User: The target is the C-terminal domain-containing protein of transcriptional coactivator p15 (PC4) type, from unclassified Elusimicrobiota.

Target sequence: MRKRIGDPLTIFMNATPVAKIAKTRLEEIRVSVLRNNKVDVRTYFHYPQEPEPKPTKKGLMLSFKYIPQILAAFGKLLKDEKYEFNLLLNETEKEQLKTYTGDYKGARLVHIRSFYRKEGVFQPGKGIAFPRGLLVPVIDALKRAEELKD

Starting minibinder: DNFPGINMYLLYLIEDFLDMEEKELEEKGLDTKEAKRLKKMTKKVFKTGDKKLYKKLVKETEKFEKKVEAQ

Predicted complex (target, then binder):
């Protein structure tokens, strides 16, 4: 492993995103490489009269070990708009990490989302969702993140 | 969800960081007690908006990250 640079939490706060992807008029997805081979994927929101968008709770930190499987599924969906997937990336007694497709009002959505167990049932937790139309920039962002991992 | 004097973004990142570090320590068979303690403190900050507790959380999370990094 390469030598670590700077104060870990300070780097955490000052990390420059590798991508900023417009999602809606007021939302963008940012992909940022963090220390210890982690990537943050998160929705940022533009508030009126604010110079910069602010992060939201709609996002999650991922280990790089899941990225190859995510990219493979995204690549298949990019090549075939009818491709569907529901992949369990990790599971503990209390949590699941998944990437999956869903249809909403005729649009194919792509999710990366954690689920948490509550009263014996896994319920959706932190994550991100975006339309299939954003697959190219999201795939490119994740590939760039892999190029920058330690 | 907006508490005066508290950076909500940093709280989101601390929460995710502690959750991931606990899992990594568990996979290596290392002690997870401090990660779990800080996760409970994080939940309490989210619940109460206590600025003194928030400052303590940030400082102690920085110490924890440096300790884990040195291992």
């Amino acid at each position: 492993m390469r030598k670590r640079i700077g104060d870990p939490l300070t780097i955490f706060m000052n990390a420059t995103p590798v991508a900023k992807i417009a999602k809606t008029r007021l939302e963008e997805i940012r992909v940022s490489v963090l220390r210890n081979n982690k990537v943050d994927v998160r929705t940022y929101f533009h508030y009126p009269q604010e110079p910069e968008p602010k992060p939201t709770k709609k996002g999650l930190m991922l280990s790089f070990k899941y990225i190859p499987q995510i990219l493979a599924a995204f690549g298949k969906l990019l090549k075939d708009e009818k491709y569907e997937f529901n992949l369990l990336l990790n599971e503990t007694e209390k949590e699941q990490l998944k990437t999956y497709t869903g249809d909403y009002k005729g649009a194919r959505l792509v999710h990366i989302r954690s689920f948490y167990r509550k009263e014996g049932v896994f319920q959706p937790g932190k994550g991100i969702a975006f339309p299939r139309g954003l697959l190219v920039p999201v795939i490119d962002a994740l590939k760039r993140a892999e190029e920058l991992k330690d | 969800d907006n508490f005066p004097g508290i950076n909500m973004y940093l709280l989101y990142l601390i929460e995710d960081f502690l959750d991931m570090e606990e899992k990594e320590l568990e996979e290596k068979g290392l002690d997870t007690k401090e990660a779990k303690r800080l996760k409970k403190m994080t939940k309490k900050v989210f619940k109460t908006g206590d600025k003194k507790l928030y400052k303590k959380l940030v400082k102690e999370t920085e110490k924890f990250e440096k300790k884990v990094e040195a291992q």

Expert: Every structure and change in binding here is computed, not measured.

User: Round 1 makes L13Q and E24D in binder helix 1, where L13 rests on target F12 and E24 pairs with target K38. Gain, loss or neutral?

Expert: A predicted loss. The variant has no reliable pose, so contacts cannot explain it. The starting design remains the reference.

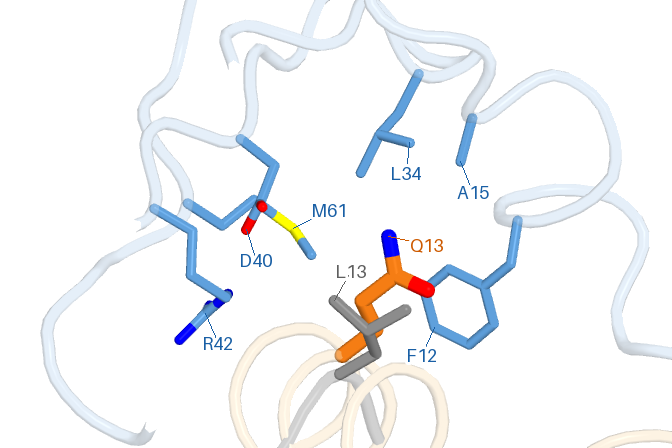
L13Q near target F12, L34 and M61, with the old side chain gray, the new orange and target residues blue. Only one of the repeated predictions is pictured each time, with dashes for its possible hydrogen bonds; the discussion ignores those that don't recur across predictions.

User: Round 2 makes K23N and E27Q in helix 1. K23 forms a salt bridge with target E95; E27 has no lasting contact. Claim: binding stays about equal. True or false?

Expert: False; predicted binding is far better, and this becomes the reference. N23 hydrogen-bonds to target E95, Q27 to the E91 backbone, and both touch T92. Neutral amides may suit this acidic patch, though their contributions cannot be separated.

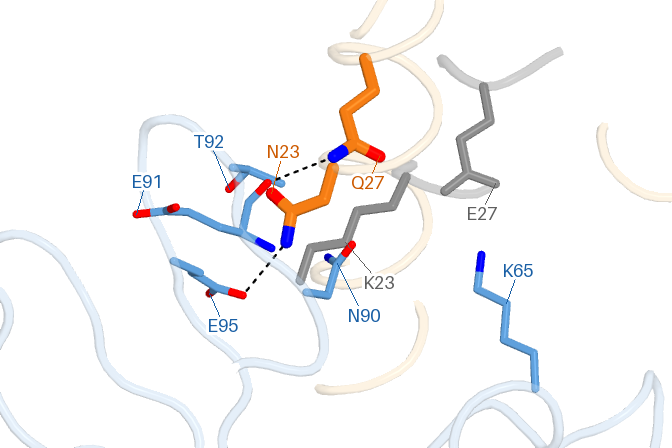
K23N and E27Q near target E91, T92 and E95.

User: Round 3 makes E15L and D16N in helix 1. E15 grazes target K126; D16 forms salt bridges with R42 and K126. Is binding weaker?

Expert: Yes, much weaker in the model. L15 makes no stable contact, and N16 hydrogen-bonds to target R42 but loses both salt bridges. These basic residues probably favor a negative partner.

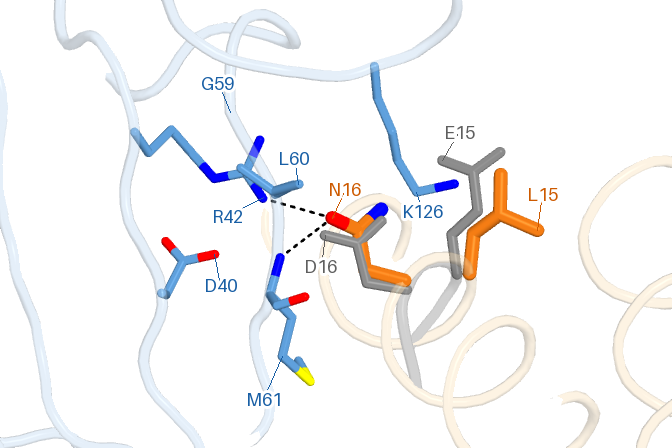
E15L and D16N near target R42, M61 and K126.

User: Round 4 makes V58L in helix 3, where the valine contacts target P8. How would you label it?

Expert: A predicted loss. L58 only brushes target L9. Valine's branching near the backbone may fit this loop better.

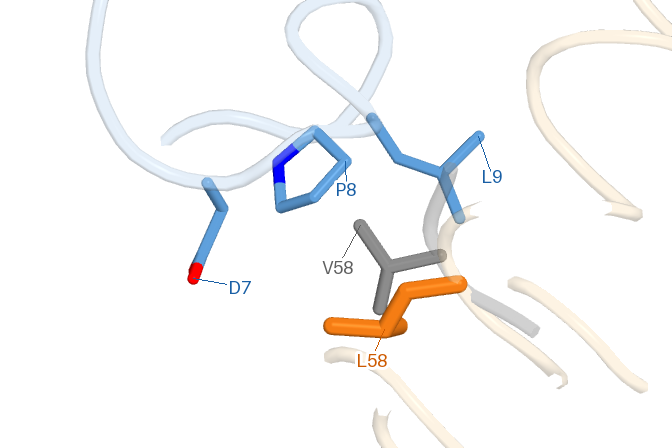
V58L near target P8 and L9.

User: Round 5 makes L10E in helix 1, replacing a leucine against target P8 and F12. Are variant and reference about equal?

Expert: No; the variant is predicted to bind better and becomes the reference. E10 touches target T10 and hydrogen-bonds to the I11 backbone, suggesting that this loop rewards a polar partner.

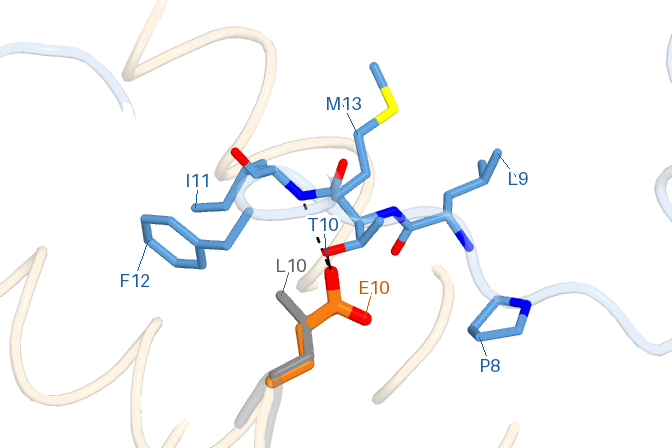
L10E near target T10, I11 and F12.

User: Round 6 makes L13Y and, in helix 3, E62M. L13 now nestles among target F12, L34, D40 and M61; E62 touches I11. Does binding weaken?

Expert: Yes, greatly, by prediction. No trustworthy pose emerges. Tyrosine may crowd the leucine's site, but E62M could also contribute.

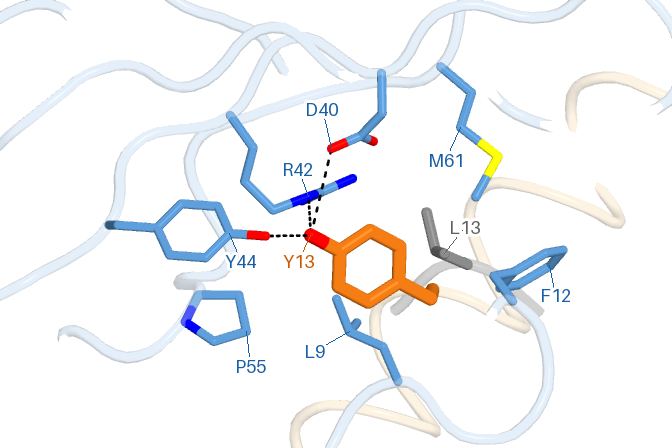
L13Y near target F12, D40 and M61.

User: Round 7 shortens that leucine with L13V and adds E69D in helix 3, where E69 touches target N36 and pairs with K38. Gain, loss or neutral?

Expert: A large predicted loss. V13 keeps only target F12, while D69 switches its salt bridge to R35. Valine may underfill the site, though both mutations change contacts.

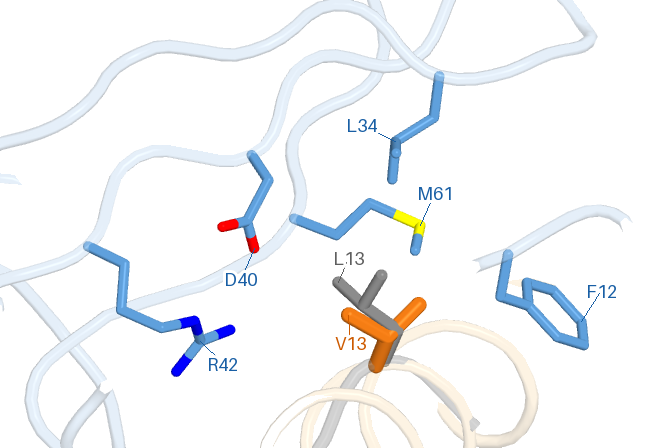
L13V near target F12, L34 and M61.

User: Round 8 makes Q27E and, in helix 3, E65M. Q27 bonds to the target's E91 backbone; E65 engages R35 and N36. True or false: binding is about unchanged?

Expert: False; computed binding is far worse, with no dependable pose. Placing an acid near target E91 and removing one from R35 could both hurt.

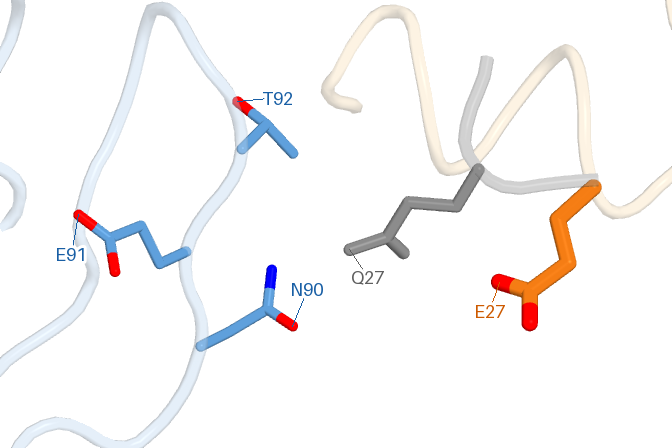
Q27E near target N90, E91 and T92, with the variant laid onto the earlier design's pose.

User: Round 9 makes Y9V and I14L in helix 1. Y9 hydrogen-bonds to target D40 and lies against R42 and P55; I14 skims I11 and F12. Is this a weaker binder?

Expert: Yes, a far weaker one is predicted. The pose is too uncertain to show which mutation matters, or why.

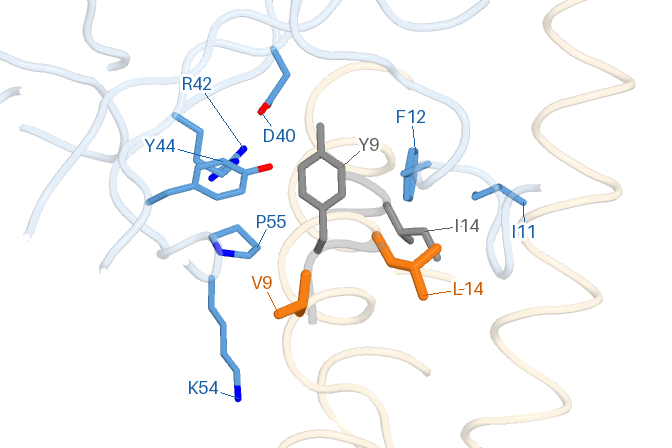
Y9V and I14L near target F12, D40 and P55.

User: Round 10 makes E10L and F17V in helix 1. E10 bonds to the target's I11 backbone; F17 covers F12, K38 and M61. Which label fits?

Expert: A large predicted loss. L10 touches target L9 without the hydrogen bond, and V17 no longer reaches K38. Lost polarity and reduced packing may both count.

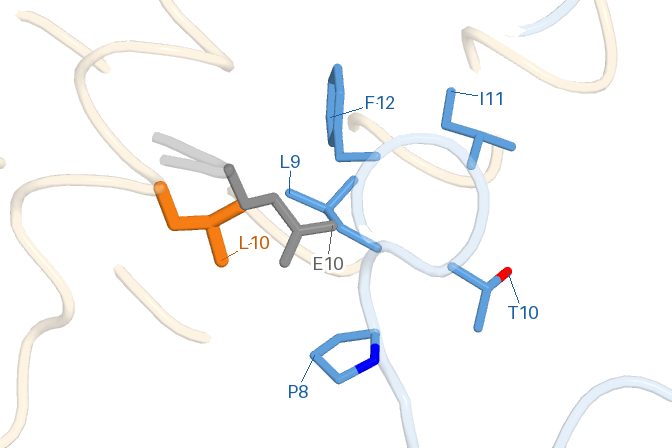
E10L near target L9, T10 and I11.

User: Round 11 makes D19N and E21M in helix 1. D19 pairs with target K126 but sits near acidic E95; E21 grazes K38. Claim: this ties with the reference.

Expert: False; it is predicted to bind better and becomes the reference. N19 hydrogen-bonds to target E95, while M21 still only grazes K38. Relieved repulsion is plausible, but D19N is not tested alone.

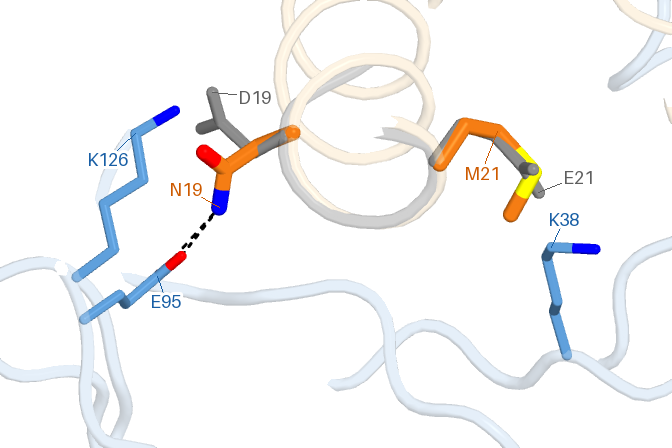
D19N and E21M near target K38, E95 and K126.

User: Round 12 makes K36E in helix 2 and K55R in helix 3. Neither lysine consistently touches the target. Does binding suffer?

Expert: No, predicted binding is equivalent, so the reference stays. E36 just brushes target K94 and R55 has no lasting partner, which probably explains the indifference.

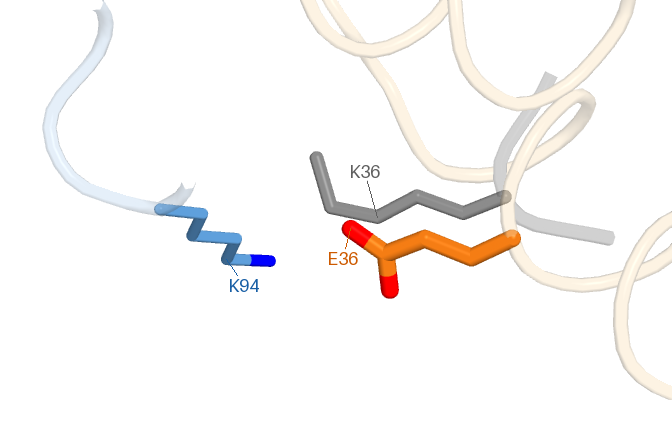
K36E near target K94.

User: Round 13 makes E10Q and F17Y. E10 now hydrogen-bonds to target T10; F17 contacts I11, F12, K38 and M61. Gain, loss or neutral?

Expert: A predicted gain, and the new reference. Q10 bonds to the backbone of target F12 and M13, Y17 keeps most of the ring's packing, and binder Y54 gains contact with target T10. Glutamine can both donate and accept hydrogen bonds, which may suit the loop, although Y17 could share the credit.

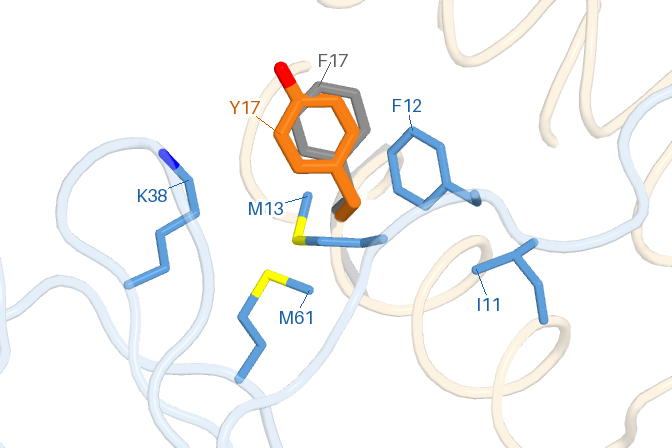
F17Y near target F12, K38 and M61.

User: Round 14 makes I14V and V58I. I14 touches target F12; V58 lies against L9, T10 and F12. True or false: binding is about equal?

Expert: True, as modelled, and the reference is kept. Both retain their contacts, probably because each side chain remains hydrophobic and branched near the backbone.

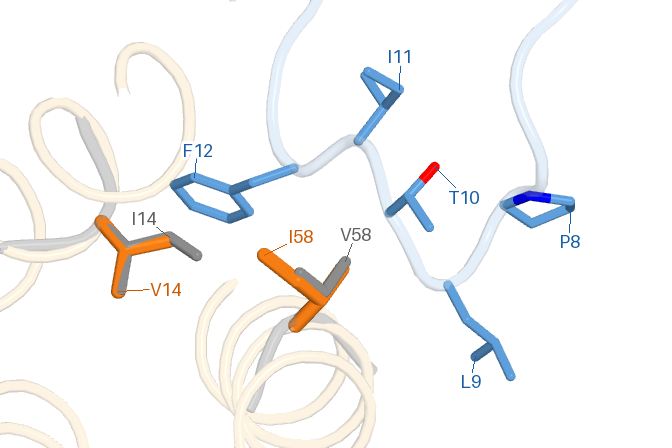
I14V and V58I near target L9, T10 and F12.

User: Round 15 makes Y9L and E62Y. Y9 contacts target A15, R42 and P55 and hydrogen-bonds to D40; E62 skims F12 and R35. Is binding weaker?

Expert: Not weaker, just equivalent in the prediction, so the reference holds. L9 keeps only target P55, Y62 remains marginal, and binder Y12 picks up target R42. That may compensate, and Y9's hydrogen bond appears dispensable here.

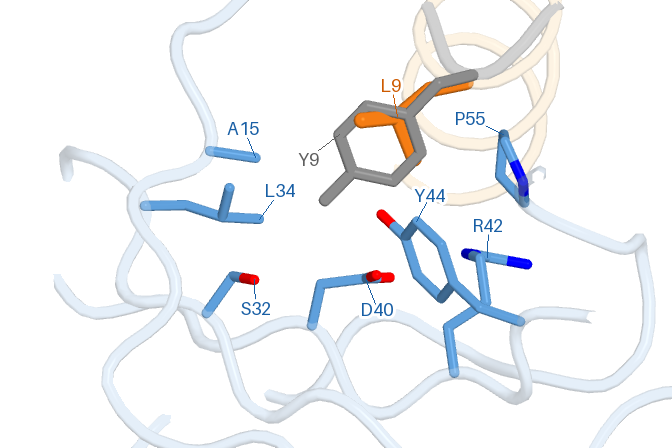
Y9L near target D40, R42 and P55.

User: Round 16 makes L13H and E69D. L13 sits against target L34, D40 and M61; E69 touches N36 and pairs with K38. Your label?

Expert: A large predicted loss. H13 adds hydrogen bonds to target D40 and the F12 backbone, but D69 loses the salt bridge and binder Y9 loses target D40 and R42. The new bonds may not repay burying a polar ring, though E69D clouds that reading.

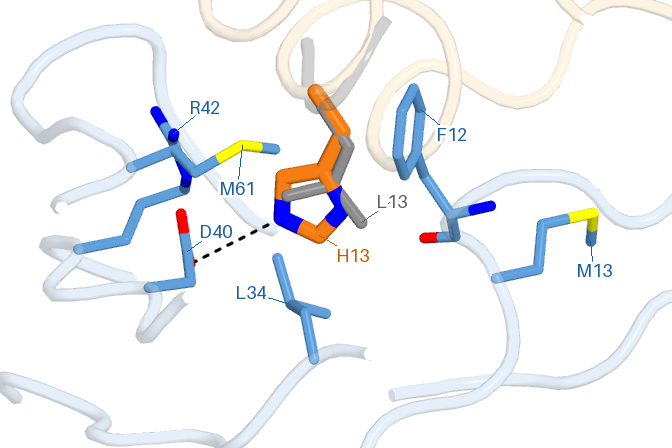
L13H near target F12, L34 and D40.

User: Round 17 makes L13W alone, at the same site on target L34, D40 and M61. Claim: it matches the reference.

Expert: False; predicted binding is far worse. W13 touches target F12, L34 and M61, but binder Y54 loses target T10 and binder Y9 loses target A15. The bulky ring probably disturbs neighboring contacts.

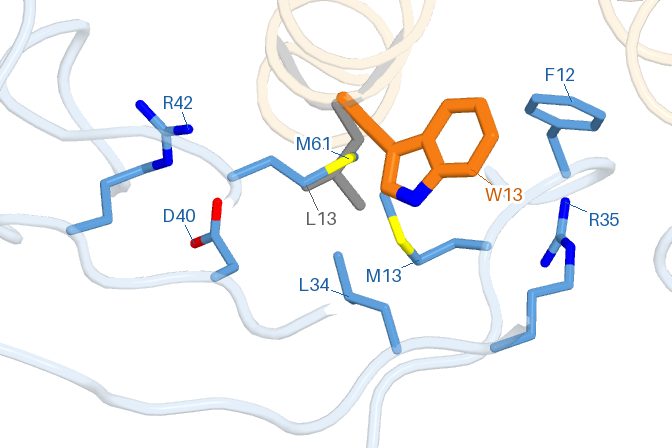
L13W near target F12, L34 and M61.

User: Round 18 makes Y17H and N19D. Y17 covers target F12, K38 and M61; N19 hydrogen-bonds to E95. Does this weaken binding?

Expert: Yes, it is predicted to. H17 trades target K38 for M13, and D19 regains the K126 salt bridge but again sits near E95. The smaller ring and renewed repulsion may both contribute.

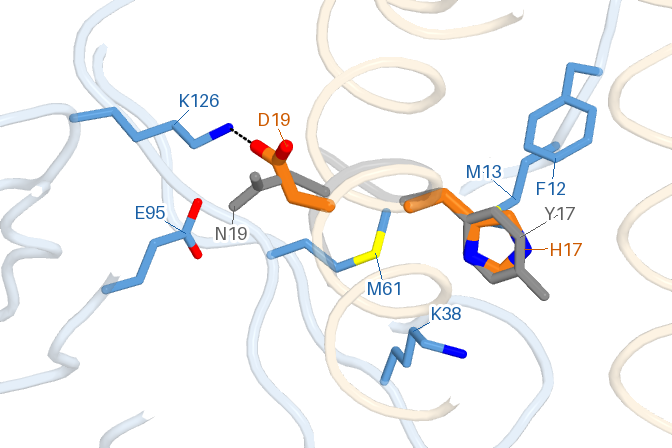
Y17H and N19D near target K38, M61 and E95.

User: Which design is best overall?

Expert: The round 13 design, predicted to bind far better than the start. It carries L10Q, F17Y, D19N, E21M, K23N and E27Q.

Final sequence: DNFPGINMYQLYLIEDYLNMMENELEQKGLDTKEAKRLKKMTKKVFKTGDKKLYKKLVKETEKFEKKVEAQ

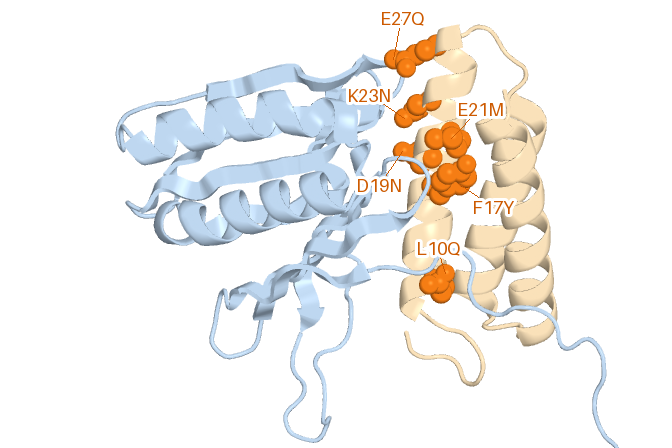
The final complex, with the target pale blue, the binder pale orange and side chains that differ from the start as orange spheres.

User: What does this target want from a binder?

Expert: Binder helix 1 carries most of the modelled interface. The predictions favor leucine at 13 against target L34 and M61, tyrosine or phenylalanine at 17 over F12 and K38, and a polar side chain at 10 for the loop backbone. They favor aspartate at 16 for target R42 and K126, but neutral amides at 19, 23 and 27 along E91, T92 and E95.

In helix 3, they favor valine or isoleucine at 58 and keeping glutamates at 65 and 69 for target R35 and K38. Many of these preferences rest on paired mutations. The predictions argue against bulkier, smaller or polar replacements at 13, leucine at 58, removing the charge at 16, and acids facing the target's acidic patch.